# Nanobody mutations against a Myxococcota hydrogenase maturation protease

The target is a hydrogenase maturation protease from Myxococcota: MDVVVRVIAIGQRAAGDDGVGPAVLDALRAQGTGEGVDLCEVNEPSALLPLLEDARRVILVDAALGGGGGVGTVHVLAEETLDVRDIAPISTHGLTVGQVLGLARALAPDKVCRDISIVAVSVERPACLAYGLSPEALAAVPRAAEAVRNLVAGAS

The starting nanobody, numbered sequentially along its chain: QVQLQESGGGLVQAGGSLRLSCAASGITNGYNVMAWYRQTPGKQRERIAIIFQNGLKHYVDSVKGRFTISRDDAKNTMYLQMNSLIPEDTAVYYCNLVLLSGDDIPQFWGRGTQVTVSS

The two are predicted to dock like this:
Amino acid sequence: MDVVVRVIAIGQRAAGDDGVGPAVLDALRAQGTGEGVDLCEVNEPSALLPLLEDARRVILVDAALGGGGGVGTVHVLAEETLDVRDIAPISTHGLTVGQVLGLARALAPDKVCRDISIVAVSVERPACLAYGLSPEALAAVPRAAEAVRNLVAGAS
Amino acid sequence: QVQLQESGGGLVQAGGSLRLSCAASGITNGYNVMAWYRQTPGKQRERIAIIFQNGLKHYVDSVKGRFTISRDDAKNTMYLQMNSLIPEDTAVYYCNLVLLSGDDIPQFWGRGTQVTVSS
């Protein structure tokens, strides 16, 4: 089976706005994505490593801090522009998405997908006891899902 | 200089177990990721298990459930517990360490240790 596009949501569902990526994935599942699209979810960036291979395109969906435009803004980024944007992870434990992408390319340059995009939803660092998505993050879910669908359609 | 030394290889009967160790020295500051590779004659070296500094682990399907990777950062040592060994596991096993420090991502390799599984 040839996977054309793999969409990977990154985040922890029980951690407030860090759950926005998984929520976008839920919206994509509910609407369907068509043939050749693989939907995956991981809790943190180190788990991406085996998923970056054997697809023509990888689309990462993640919550981010900063990036301009305020909370709930959806950013569509190419991998090569990731360093230029002021986008920071919510969690400070472990590796960032950028670090894992660098690791993957160092370990297996011929196997890692060459076409990686990131759909990032701007959030604020949540309060310790926040449950569920903030109103701004929740409102962003359909817009982020549409951004993902546009990237999927462009890959065909 | 980062140096890696494997130990624990040898001859074992099918169904048996071995534990490989990889002692690392010369590690500088930075996040590191360690892995076990194996290579049979005439084939490319295959990564079979990887362990991140946060304890996250990945395995290839052929060893999943039989092999366990672990690390002891106090001793700078990585281990591979190999259970339920089969003749297809016969290979030279190599230790690998990758440093993620700044923009450079250097890799370091051990010399390898032979594992032979007899039928």
């Amino acid at each position: 089976m040839d996977v054309v596009v793999r969409v990977i949501a990154i985040g922890q569902r029980a951690a407030g706005d860090d759950g926005v990526g998984p929520a976008v994935l839920d919206a994509l599942r509910a609407q369907g994505t068509g043939e050749g699209v693989d939907l995956c979810e991981v809790n943190e960036p180190s788990a991406l490593l085996p998923l970056l291979e054997d697809a023509r395109r990888v689309i990462l969906v993640d919550a981010a801090l900063g990036g301009g435009g305020g909370v709930g803004t959806v950013h569509v980024l190419a991998e090569e522009t990731l360093d230029v944007r002021d986008i920071a992870p919510i969690s400070t434990h472990g590796l960032t998405v950028g670090q894992v992408l660098g690791l993957a390319r160092a370990l297996a340059p011929d196997k890692v997908c060459r076409d990686i995009s990131i759909v990032a939803v701007s959030v604020e660092r949540p309060a310790c006891l926040a449950y569920g998505l903030s109103p701004e993050a929740l409102a962003a879910v359909p817009r982020a899902a549409e951004a993902v669908r546009n990237l999927v359609a462009g890959a065909s | 200089q980062v140096q890696l030394q494997e130990s624990g290889g040898g001859l074992v009967q099918a169904g048996g177990s071995l534990r490989l160790s990889c002692a690392a020295s010369g590690i500088t500051n930075g996040y590191n990721v360690m892995a076990w590779y194996r290579q049979t004659p005439g084939k490319q070296r295959e990564r079979i298990a990887i362990i991140f500094q946060n304890g996250l682990k990945h395995y290839v399907d052929s060893v999943k459930g039989r092999f366990t990777i672990s690390r002891d950062d106090a001793k700078n040592t990585m281990y591979l517990q190999m259970n339920s060994l089969i003749p297809e596991d016969t290979a030279v096993y190599y230790c690998n360490l990758v440093l993620l420090s700044g923009d450079d991502i250097p890799q370091f390799w051990g010399r390898g240790t032979q594992v032979t599984v007899s039928s």

All structures and binding changes described here are computed predictions, not measurements.

## I105W

I105W, in the binder's CDR3, leaves the modelled interaction about as strong as in the starting design. Ile105 rests against target Gly102 and Ala106, whereas the larger tryptophan covers Gln99, Gly102 and Leu103. Binder Val33 also gains contact with target Leu103, and binder Leu100 with target Leu95. These additions bring no net benefit, and the starting design remains the current lead.

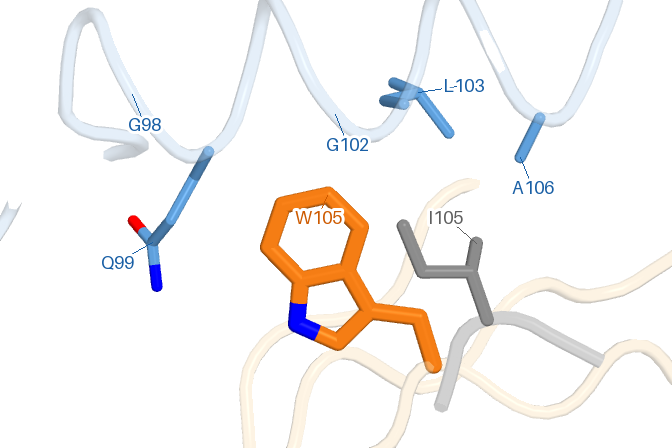
I105W near target Gln99, Gly102, Leu103 and Ala106, with the old side chain gray, the new one orange and target residues blue. Here and below, any dashes link polar atoms that lie close in one sampled model; the text follows the consensus of the predictions, so the two can differ.

## H58F

With H58F in CDR2, the modelled interaction gets stronger. Histidine donates a hydrogen bond to the backbone of target Ser46 and touches Pro50. Phenylalanine gives up that bond but lies against both Ala47 and Pro50. These small nonpolar side chains plausibly suit a hydrophobic ring better than a polar one. This candidate becomes the current lead.

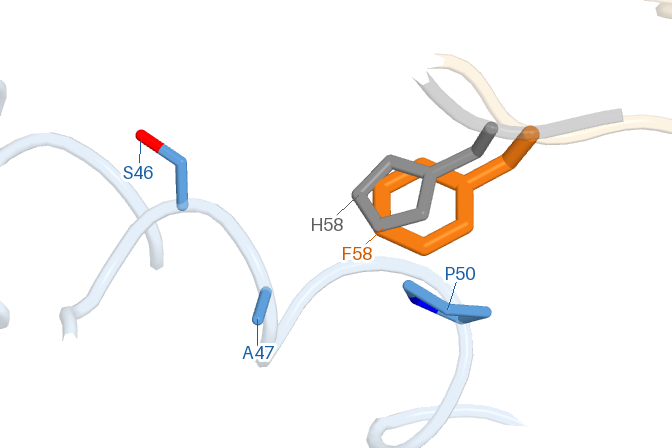
H58F beside target Ser46, Ala47 and Pro50.

## I105N

The CDR3 mutation I105N makes no appreciable difference to the modelled interaction. Asparagine replaces isoleucine's nonpolar contact with target Gly102 by a hydrogen bond to that residue's backbone, while binder Leu100 loses touch with target Gln99. Since both a large aromatic and a small amide are tolerated, position 105 appears permissive. Isoleucine stays.

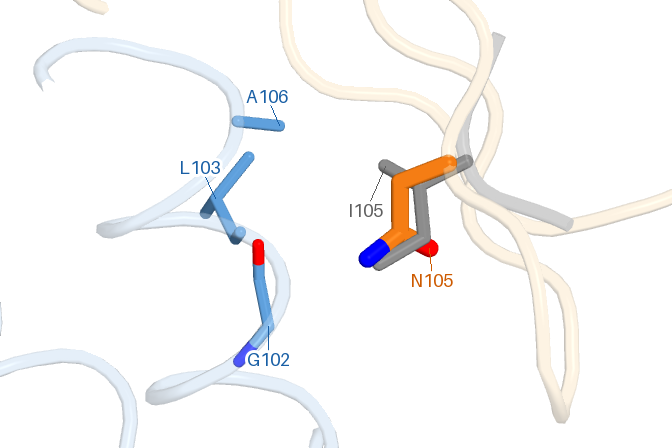
I105N with target Gly102, Leu103 and Ala106.

## F52Y

F52Y, in CDR2, makes the modelled interaction much weaker. Phe52 sits among target Ser46, Leu49, Leu95 and Leu103, a largely hydrophobic setting in which an added hydroxyl could be costly to bury. That explanation is tentative, because the tyrosine candidate cannot be placed reliably on the target. The current lead keeps Phe52.

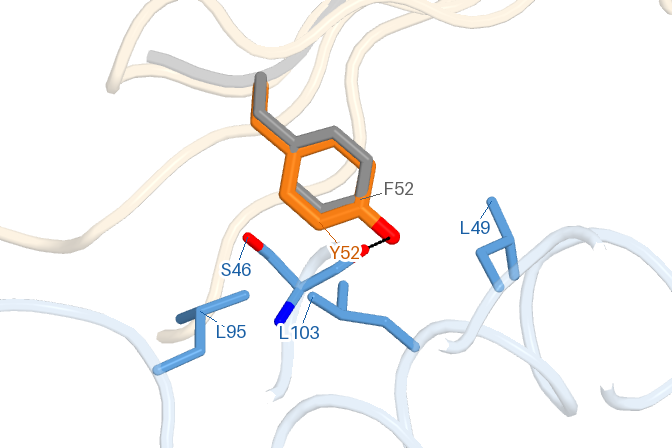
F52Y among target Ser46, Leu49, Leu95 and Leu103.

## N29I

The modelled interaction weakens with N29I in CDR1. Neither side chain makes lasting contact with the target. Elsewhere, binder Gln53 gains target Leu95 and binder Phe58 gains target Ser46, while binder Tyr31 and Leu100 lose target Leu95 and Gln99, respectively. An indirect effect through loop shape is possible, and the mutation is dropped.

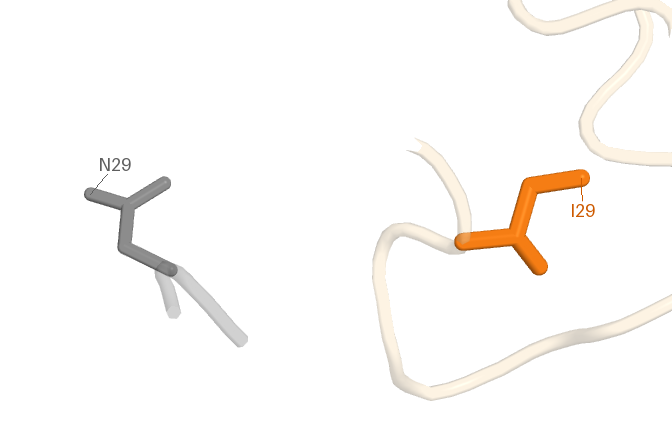
N29I, with the old binder laid onto the new pose and no target residue close enough to draw.

## N54Y

Introducing N54Y into CDR2 sharply weakens the modelled interaction. Asn54 only grazes target Glu44 and Ser46, yet replacing it leaves the binder without a dependable predicted placement. The site may be unable to accommodate a bulky ring, or the loop may need asparagine to hold its shape. Asn54 is retained.

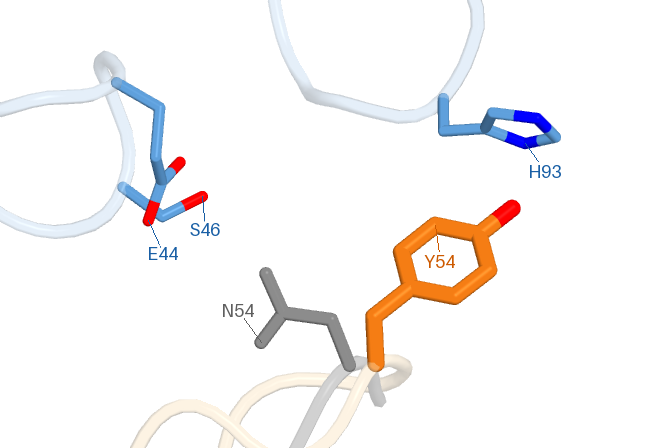
N54Y near target Glu44, Ser46 and His93.

## N54D

N54D, a more conservative mutation at the same site, yields a weaker modelled interaction. Aspartate makes no persistent target contact, and binder Phe52 and Leu56 lose target Leu103 and Ala47, respectively. Because aspartate is close to asparagine in size, the likelier cause is its negative charge near target Glu44. The current lead is unchanged.

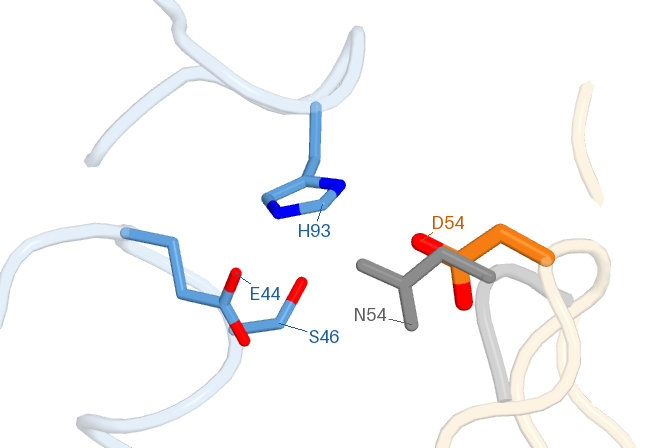
N54D near target Glu44, Ser46 and His93.

## F58W

Enlarging the CDR2 ring through F58W weakens the modelled interaction. Tryptophan keeps phenylalanine's contact with target Pro50 but not with Ala47. Binder Ile50 also parts from target Leu49, and binder Phe52 from target Leu95 and Leu103. The larger ring seems to disturb the neighbouring hydrophobic contacts, and Phe58 stays.

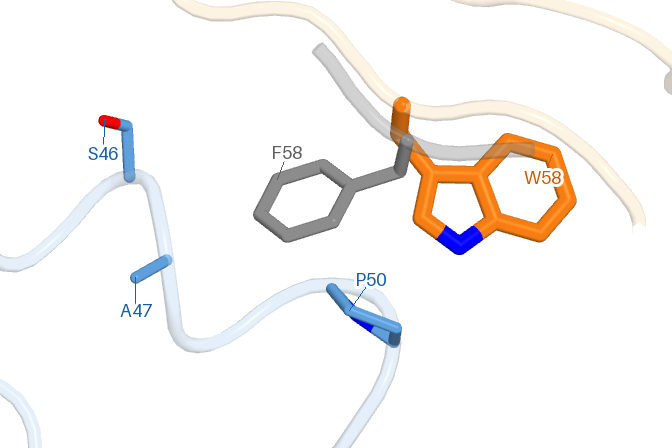
F58W beside target Ser46, Ala47 and Pro50.

## Y31F

For Y31F in CDR1, the modelled interaction is weaker. Both rings touch target Leu95. Binder Phe58 gains target Leu49, but binder Phe52 loses target Leu103 and binder Leu56 loses target Ala47. The hydroxyl has no identified partner on the target, so why its removal matters is unclear. Tyr31 is kept.

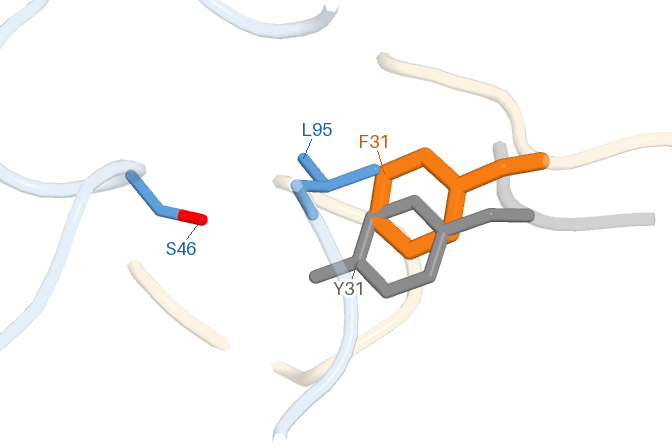
Y31F with target Ser46 and Leu95.

## F58G

F58G leaves the modelled interaction far weaker. Glycine removes the ring that covers target Ala47 and Pro50 and makes the backbone more flexible, and no credible bound arrangement emerges. Taken with histidine and tryptophan, this suggests that the site favors a nonpolar side chain of about phenylalanine's size, which the current lead retains.

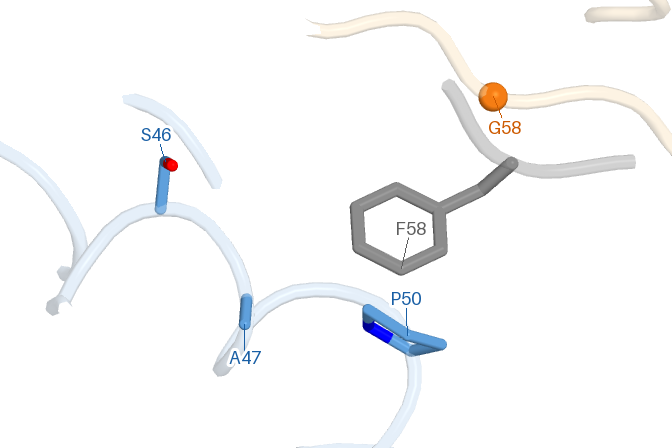
F58G beside target Ser46, Ala47 and Pro50.

## N32I

N32I, in CDR1, strengthens the modelled interaction. Neither asparagine nor isoleucine consistently touches the target, so direct contacts do not explain the gain. The branched hydrophobic side chain might help to organize the binder's own loops. This candidate, carrying both H58F and N32I, becomes the current lead.

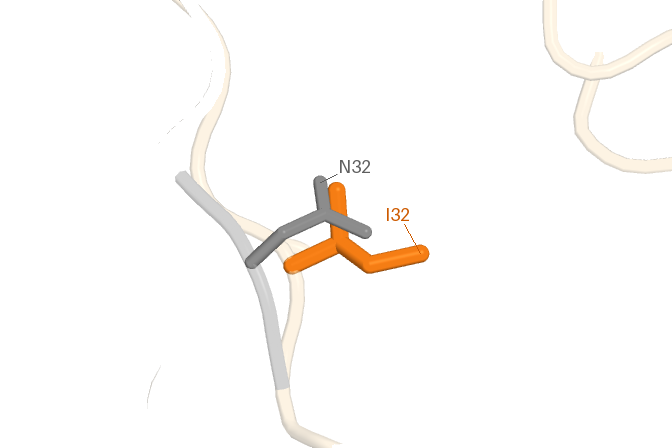
N32I, with no target residue close enough to draw.

## N54Y in the presence of Ile32

On this background, N54Y makes the modelled interaction much weaker. In the current lead, Asn54 forms a hydrogen bond to target Glu44; tyrosine loses it and leans against target His93 instead. A compact, neutral hydrogen-bond donor appears to suit this acidic neighbour, consistent with the earlier tyrosine and aspartate results. Asn54 stays.

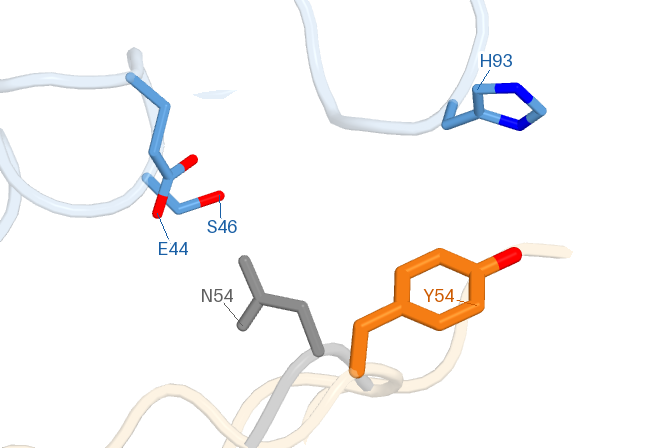
N54Y in the Ile32 background, near target Glu44, Ser46 and His93.

## L100I

The modelled interaction grows stronger with L100I in CDR3. Isoleucine preserves leucine's contacts with target Gln99 and Leu103 and adds Leu95. The backbone of binder Gly102 also gains a hydrogen bond to target Gln99, although binder Asp103 comes close to the similarly charged target Asp83. Branching nearer the backbone may improve the fit enough to outweigh any repulsion. L100I joins the current lead.

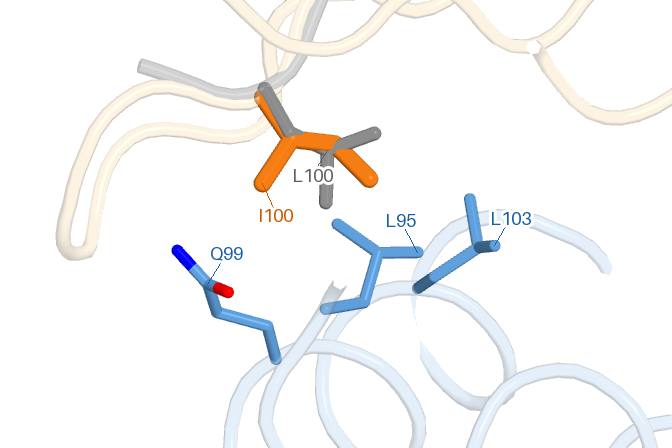
L100I against target Leu95, Gln99 and Leu103.

## F52Y in the presence of Ile32 and Ile100

Applied to the current lead, F52Y greatly weakens the modelled interaction. Tyrosine keeps phenylalanine's contacts with target Ser46, Leu49, Leu95 and Leu103 and adds a hydrogen bond to the Ser46 backbone. However, binder Asn54 loses its bond to target Glu44. The new bond may not repay that loss and the cost of placing a hydroxyl among leucines. Phe52 is kept.

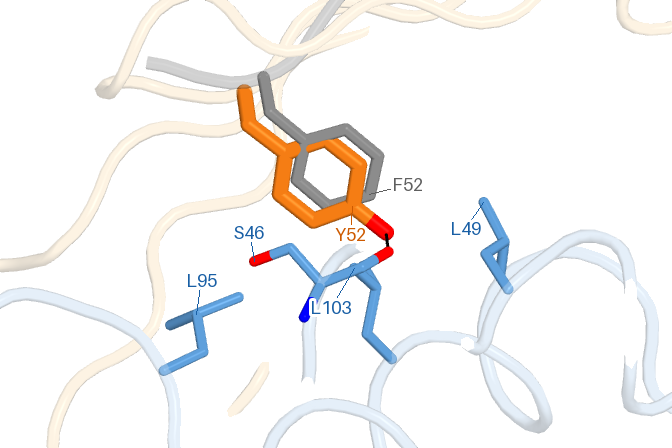
F52Y in the Ile32 and Ile100 background, among target Ser46, Leu49, Leu95 and Leu103.

## V33S

A much weaker modelled interaction follows from V33S in CDR1. Valine touches target Leu103 in the current lead, whereas the serine candidate has no reliable predicted position on the target. A smaller, polar side chain probably leaves this leucine poorly covered. The mutation is not adopted.

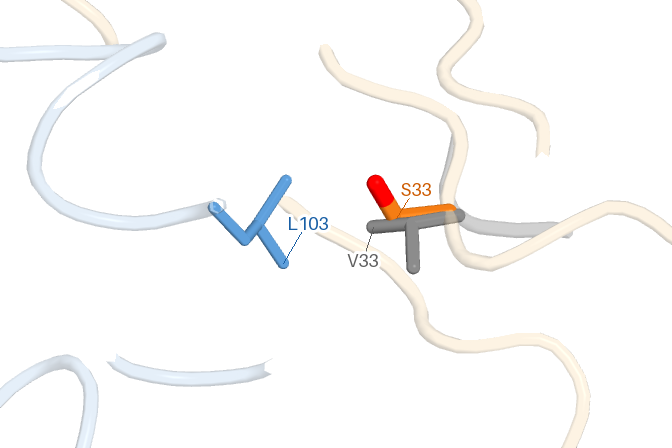
V33S beside target Leu103.

## I50S

I50S, in CDR2, weakens the modelled interaction severely. Isoleucine lies against target Leu49, and with serine the geometry of the complex becomes uncertain. As at position 33, the likely cost is the loss of nonpolar bulk facing a target leucine. Ile50 remains.

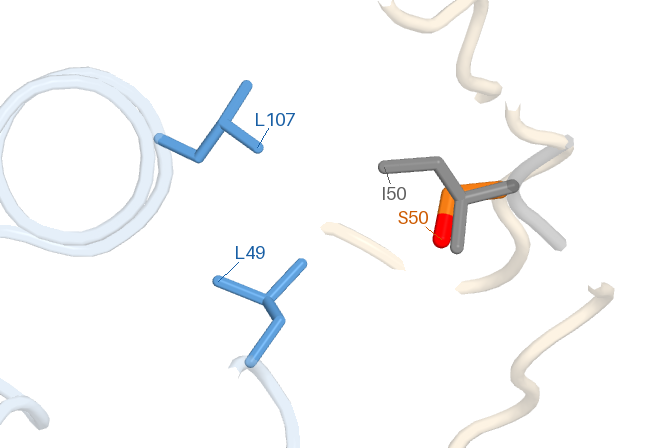
I50S near target Leu49 and Leu107.

## The resulting design

The best design overall combines N32I, H58F and L100I. Its modelled interaction is far stronger than that of the starting nanobody, and its interface is predicted with confidence.

Final sequence: QVQLQESGGGLVQAGGSLRLSCAASGITNGYIVMAWYRQTPGKQRERIAIIFQNGLKFYVDSVKGRFTISRDDAKNTMYLQMNSLIPEDTAVYYCNLVLISGDDIPQFWGRGTQVTVSS

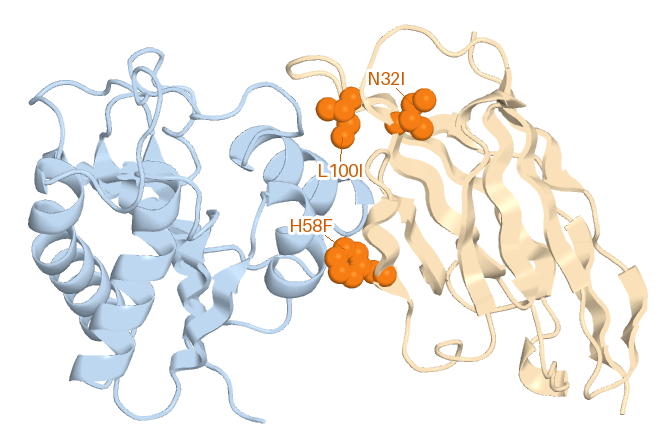
The whole final complex, with the target pale blue, the binder pale orange and side chains that differ from the start as orange spheres.

## What the predictions favor against this target

The predictions favor close nonpolar coverage of target Leu49, Leu95 and Leu103. On the binder, Phe52 meets this whole group, supported by the aliphatic side chains of Val33, Ile50 and Ile100. Phenylalanine is the best residue tried at binder position 58, over target Ala47 and Pro50, and tyrosine is preferred to phenylalanine at 31, beside target Leu95. Binder Leu56 and Val98 add nonpolar contacts, but their importance is untested.

The polar contacts run from binder Asn54 to target Glu44, from the binder Gly102 backbone to target Gln99, and from binder Gln107 to the target Ala106 backbone. Position 54 appears to need a small, neutral donor. Without steady target contact, the binder does better with isoleucine at 32 and asparagine at 29, while position 105 touches the target yet tolerates varied chemistry.

The predictions argue against serine at binder positions 33 and 50, tyrosine at 52, tyrosine or aspartate at 54, and glycine or tryptophan at 58. An added hydrogen bond does not by itself make the modelled interaction stronger, and nonpolar side chains appear to help most when their size and shape match the surface.